Changing an antibody Fv against a bacterial glutathione S-transferase domain protein

Our target is a bacterial glutathione S-transferase domain protein: MDEPIYKILADAAYEAAKSEGRFLGTSDDLRDGFIHFSAGHQVAETLAKHYAGQEDLVLLAIDPNRLGEALKWEESRGGDLFPHLYAPLDLDAIVAEAPLDLDDDNRHILPEGIA

We start from this Fv, its heavy chain (HC) and light chain (LC) each numbered sequentially: VH: EVKLHQSGAELVNPGASVKISCKAPGYTSTPPLSEWVKQRPGHGLEWIGEIWPPVDEVNYNEKFKDKATFTADTSSNTAYMQLSSLTSDDSAVYYCAKQAFGYWGQGTTVTVSS VL: DIELTQSPSSMYASLGERVTITCKASQDIYGIVNWFQQKPGKSPKTLIYHADELLDGVPSRFSGSGSGQDYSLIISSLEFEDMGIYYCLQYSPARSTFGGGTKLELK

The predicted pose of the binder on its target:
Amino acid sequence: MDEPIYKILADAAYEAAKSEGRFLGTSDDLRDGFIHFSAGHQVAETLAKHYAGQEDLVLLAIDPNRLGEALKWEESRGGDLFPHLYAPLDLDAIVAEAPLDLDDDNRHILPEGIA
Amino acid sequence: EVKLHQSGAELVNPGASVKISCKAPGYTSTPPLSEWVKQRPGHGLEWIGEIWPPVDEVNYNEKFKDKATFTADTSSNTAYMQLSSLTSDDSAVYYCAKQAFGYWGQGTTVTVSS
Amino acid sequence: DIELTQSPSSMYASLGERVTITCKASQDIYGIVNWFQQKPGKSPKTLIYHADELLDGVPSRFSGSGSGQDYSLIISSLEFEDMGIYYCLQYSPARSTFGGGTKLELK
């Protein structure tokens, strides 16, 4: 399996996706017309820039081999390549989940091995 | 500024079909989620549905399920909507849109003759 | 389906006047509301994403607010080029809904 890619979601959005049987994207994903993911080394910056201080978040690890040709690595902020999925996300592609709790400095605690 | 380009106006007979195209040349090579909208003269905007072009996954407004068919050609970055079994109620301007309706096509007028 | 009710359906206002257009949803839409302006013979133009995020190039006299079921588009000081029809839209998974529109005309 290639290195996982990651999605940061509100707990409520993940519960809604489980009820629906698939994930169609966050409001930001729908605005852009594709589902945003992060590579492992991009997760910390994404949390700091877009989710600072937010509670009730979950980190989902996704198997990129399950996403097929609709997964594209494209330039985004800073010129780095980010994984974008031009399709709904099948929940079968999620291989792990972990809560994103805040530490004493109001920063999210990442699972070991994310970097 | 990048705009979506739609195919030209159509004058058609009742019972015929038309196919409207929507091309986005300023986007990435992969076409994003695409939306289709109807506006009858003197009426508001009505959502027809959407397509994820690379996978041909479609979601239709139930009202249009038997009227509209979405397809796409990812190599040309073009989305299509076919309207079938046309009646006078189908005479309208049809829009494509992308990125949560942040970008709109110029519209395609379809006129169904009597 | 989620219904959006816009008020008023039409109105007249003077140059320099503060204009408020409302959009009421049949259920909570969590701020996932966009606002559009449509001038005669033209396609819609997006003004605001997500209730209050003004798009680049949209004049600062436009603003949006609201939460839950109740949302507003505000023009702080009406200008001649602001006349047209204004629509709200909500987007939920696989289903988008437009409001009925508000026609804004100058006195």

Every structure and binding outcome here is a computed prediction, and none has been measured.

We begin with HC N59K, where the asparagine only grazes the target's R22. The prediction is a large regression from the running best, our starting design. No reliable pose emerges, but a lysine would bring positive charge near that arginine, so repulsion is plausible.

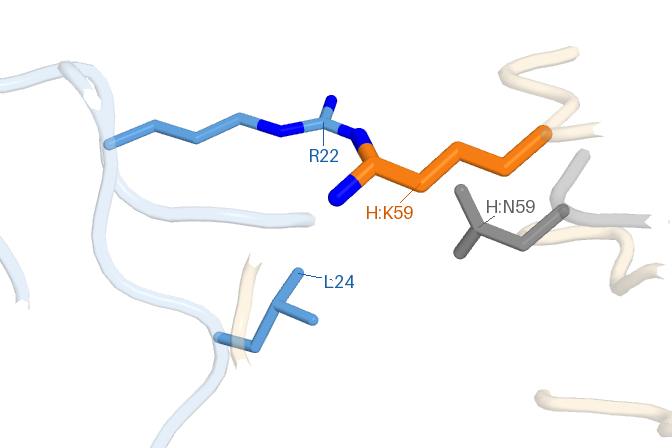
HC N59K beside target R22 and L24, with the old side chain gray, the new one orange and target residues blue. In every panel, a dashed line is a polar contact in that particular model; a bond that most other predictions lack is treated as absent in the text.

Next comes HC P32G, replacing a proline that rests against target G33. Under this change, predicted affinity goes down sharply. The model cannot place the variant with confidence. Glycine frees a backbone that proline restrains, which may be costly in this setting.

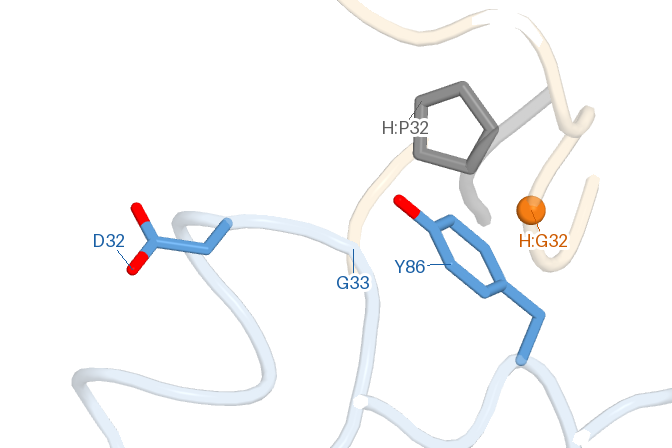
HC P32G with target D32, G33 and Y86.

LC I32F changes an isoleucine lying against target S27. This variant's predicted affinity sinks below the running best. Without a dependable pose, we can only suspect that the ring is too bulky beside the target's helix.

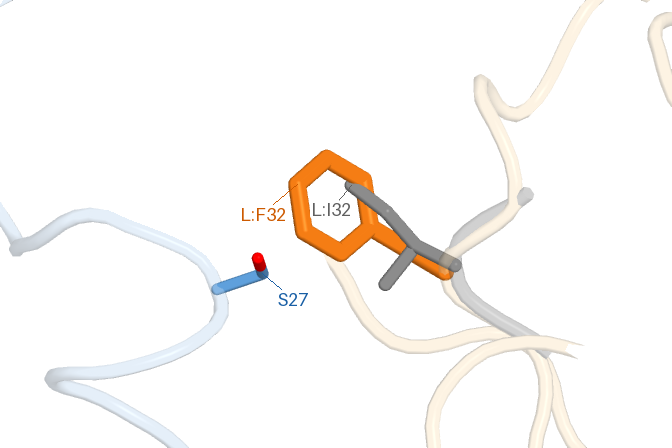
LC I32F near target S27, with the variant laid onto the earlier design's pose.

Now take HC V55W, where valine contacts target A87. Applied to this binder, it is predicted to be strongly detrimental to binding. The pose is uncertain, though tryptophan may need more room than this target loop offers.

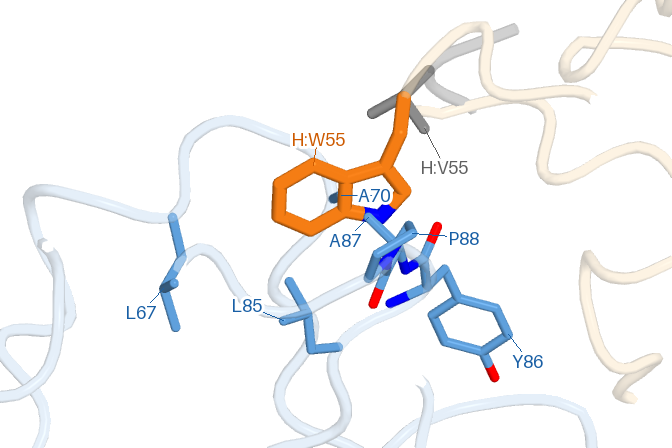
HC V55W, overlaid on the earlier pose, with target L67, A70, L85, Y86, A87 and P88.

Our next candidate pairs HC P31R with LC P93S. The HC proline brushes target Y86, and the LC proline sits against target L24. Together they give a large predicted regression, with no convincing pose. Losing two prolines could loosen two loops, but we cannot apportion the blame.

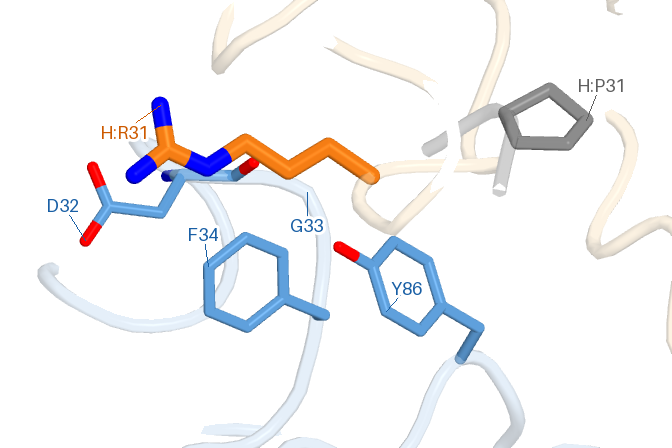
HC P31R, overlaid on the earlier pose, with target D32, G33, F34 and Y86.

We try HC P31R again, now with LC S92L, whose serine has no lasting target contact. Predicted affinity goes down, and again the pose is unresolved. The shared arginine is a suspect, although it is never tested alone.

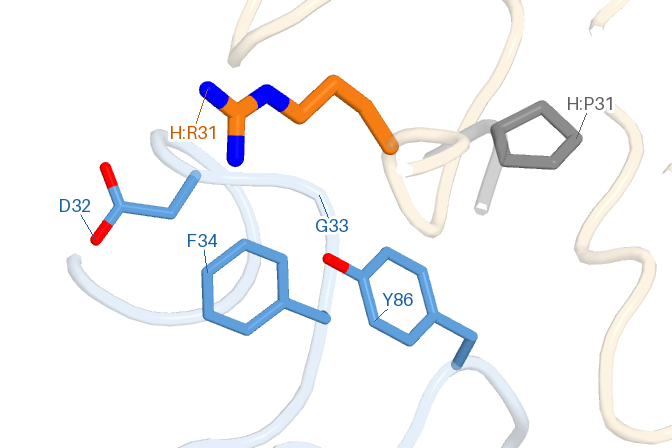
HC P31R from this pairing, overlaid on the earlier pose, near target D32, G33, F34 and Y86.

LC Y49M changes a framework tyrosine that lies against target R31. The variant's computed affinity falls far below the running best. We have no trustworthy pose, but an aromatic face suits arginine's flat, charged end, and methionine probably cannot offer the same support.

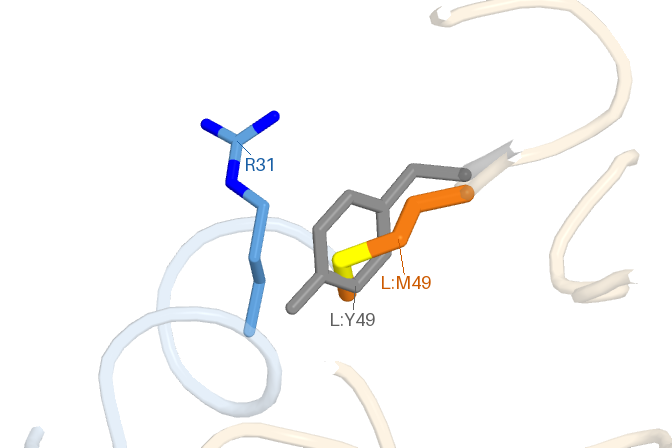
LC Y49M near target R31, overlaid on the earlier pose.

Consider HC T30I with LC Y91N. The threonine touches target K72 and Y86, and the tyrosine touches target L30. The pair is predicted to be detrimental to binding, and its placement is uncertain. Removing the threonine's hydroxyl or the ring covering that leucine could each be responsible.

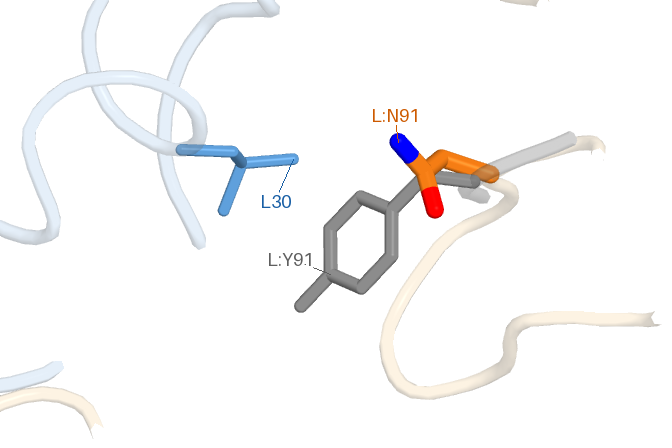
LC Y91N near target L30, overlaid on the earlier pose.

We return to the valine beside target A87 with HC V55L. The model reports a large regression from the running best, without a settled pose. Since both leucine and tryptophan fare badly, I infer that this spot prefers valine's compact, branched shape.

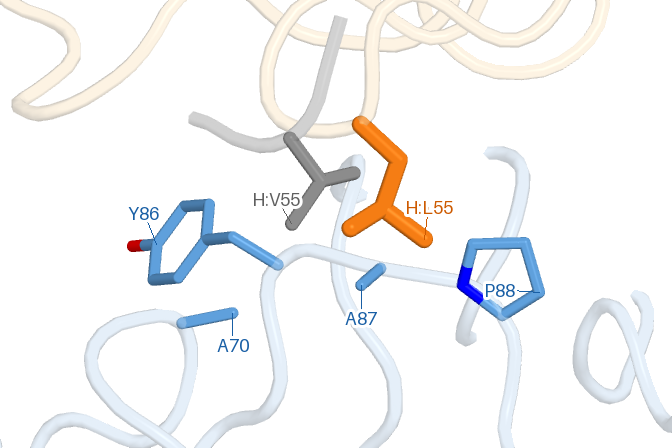
HC V55L with target A70, Y86, A87 and P88.

Next we combine HC T28I and LC E53R. The threonine has no regular target contact, while the glutamate forms a salt bridge with target R31. Under these changes, predicted affinity drops steeply. No reliable pose results. Setting arginine against arginine is the likelier cause, though the HC change may contribute.

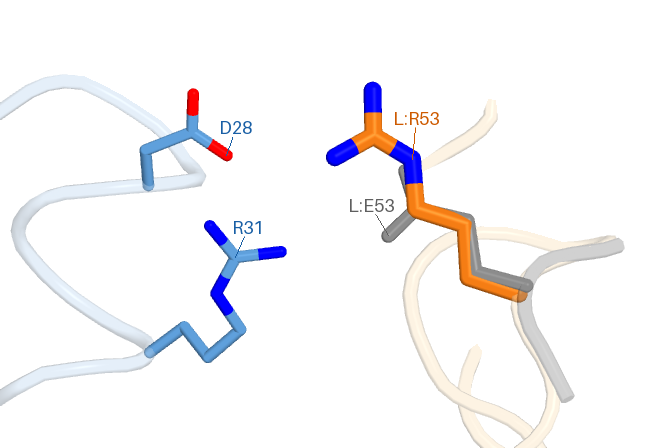
LC E53R, overlaid on the earlier pose, with target D28 and R31.

Now HC P54M comes with LC P93N, replacing prolines that contact target Y86 and L24, respectively. This variant's predicted affinity rises far above the running best, so we carry both changes forward. The methionine keeps Y86 and also reaches target A70, while the asparagine makes no persistent contact. Elsewhere, HC Q99 gains a hydrogen bond to the backbone of target R31. A long, flexible, nonpolar side chain plausibly fills the space between A70 and Y86, but we cannot credit either change alone.

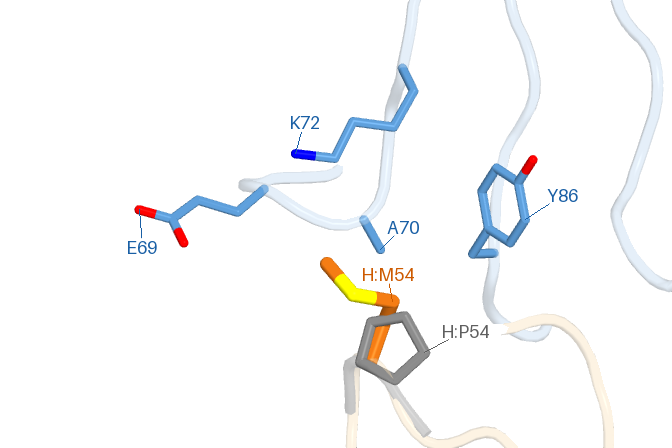
HC P54M with target E69, A70, K72 and Y86.

On this new background we try HC A100V. The alanine touches target R31 and makes a backbone-to-backbone hydrogen bond with target L30. The change is predicted to be detrimental to binding. Valine touches L30 but loses the hydrogen bond and the R31 contact, and HC Q99 stops packing against R31. The added branching probably hinders the backbones' close approach.

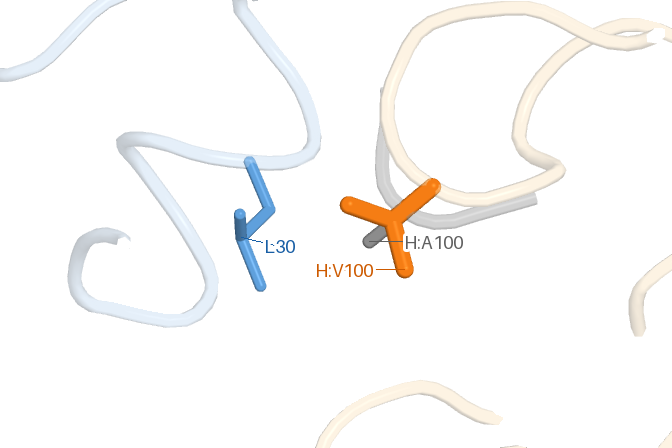
HC A100V near target L30, with the old binder laid onto the new pose.

The following candidate joins HC M54L and LC Y91L. The methionine spans target A70 and Y86, and the tyrosine meets target L30. We get a predicted regression from the running best. The LC leucine still touches L30, whereas the HC leucine keeps only A70. That hints that methionine's reach matters, though losing the tyrosine ring may also cost something.

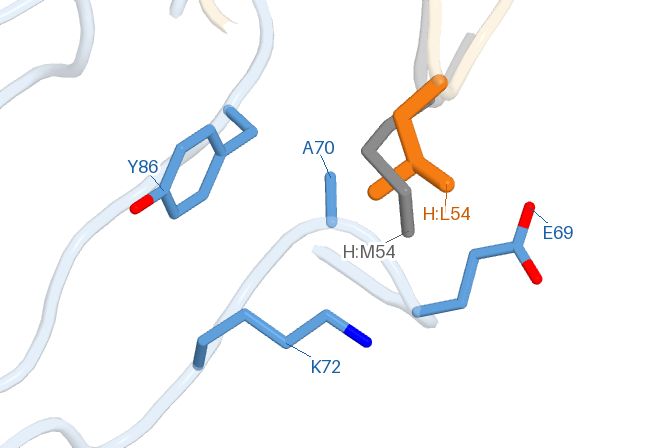
HC M54L with target E69, A70, K72 and Y86.

LC E53A changes only the glutamate that pairs with target R31. Under it, predicted affinity goes down. Alanine makes no stable contact, so the salt bridge is gone. Together with the earlier charge reversal, this suggests that the negative charge is useful here.

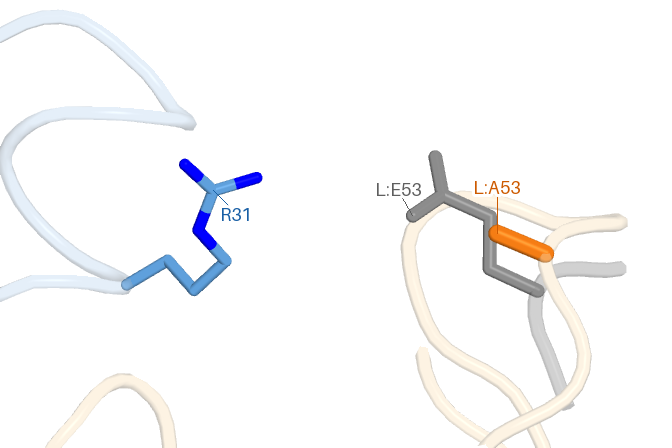
LC E53A with target R31.

We revisit HC P32G, the proline still resting on target G33, now with HC M54 and LC N93 present. The variant's predicted affinity rises above the running best, and we keep the glycine. It only skims target G33 and Y86, and HC L33 loses its backbone hydrogen bond to G33, so the contacts do not explain the gain. Perhaps flexibility helps once the rest of the interface is better anchored. Notice that this same change was strongly unfavorable in the starting design.

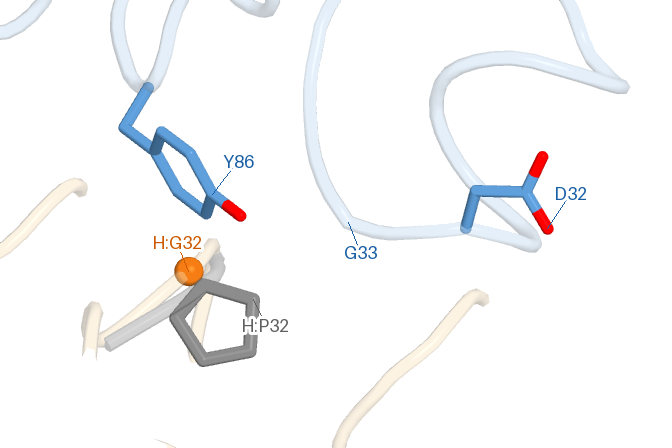
HC P32G on the updated background, with target D32, G33 and Y86.

Now take HC Q99N with HC A100Q. The glutamine hydrogen-bonds to the backbone of target R31 and touches R31 and D32, while the alanine touches target L30 and bonds to its backbone. The pair is predicted to be detrimental to binding. The shorter N99 keeps its R31 interactions but loses D32, and Q100 touches L30 and R31 without the backbone bond. Elsewhere, HC L33 regains its bond to target G33, LC H50 meets target R31, and LC Y91 meets L30. These gains apparently fail to offset the losses, and we cannot separate the two changes.

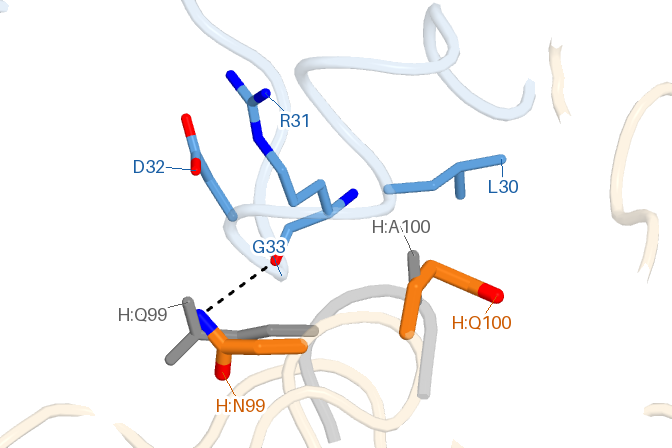
HC Q99N and HC A100Q with target L30, R31, D32 and G33.

Our best design overall therefore carries HC P32G, HC P54M and LC P93N. It is predicted to bind far better than the start, with moderate confidence in the modelled interface. Its sequence is: VH: EVKLHQSGAELVNPGASVKISCKAPGYTSTPGLSEWVKQRPGHGLEWIGEIWPMVDEVNYNEKFKDKATFTADTSSNTAYMQLSSLTSDDSAVYYCAKQAFGYWGQGTTVTVSS VL: DIELTQSPSSMYASLGERVTITCKASQDIYGIVNWFQQKPGKSPKTLIYHADELLDGVPSRFSGSGSGQDYSLIISSLEFEDMGIYYCLQYSNARSTFGGGTKLELK

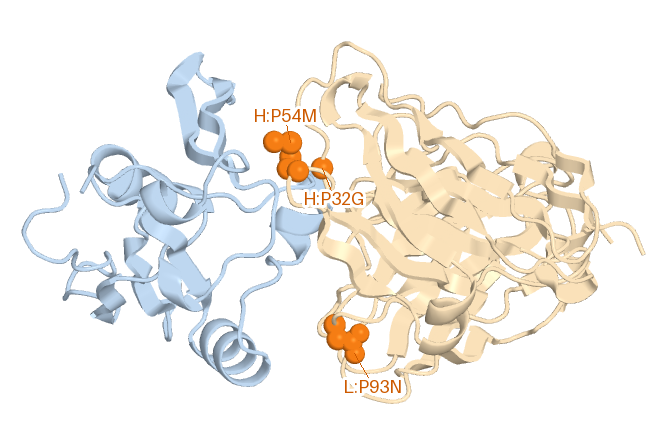
The whole final complex, with the target pale blue, the binder pale orange and side chains that differ from the start as orange spheres.

So what does this target want? Around its R31, the predictions favor an acid at LC 53 and an aromatic ring at LC 49. They also favor glutamine at HC 99, reaching the R31 backbone and D32, and a small alanine at HC 100, bonding to the L30 backbone, although the glutamine is never changed alone. Beside target S27, LC 32 does better with isoleucine than phenylalanine, and LC H50 and Y91 add contacts.

Around target Y86, the predictions favor a long, flexible methionine at HC 54, adopted together with LC N93, and a compact valine at HC 55 against A87. HC T30 touches target K72 and Y86. HC W52 covers target G33, F34 and Y86 through P88, and HC E57 forms a salt bridge with target R22, but neither W52 nor E57 is tested.

The predictions argue against positive charge facing target R22 or R31, and against extra bulk at HC 55, HC 100 or LC 32. They favor glycine at HC 32 only with HC M54 and LC N93 in place, so a rejected change can deserve another try once the design around it has changed.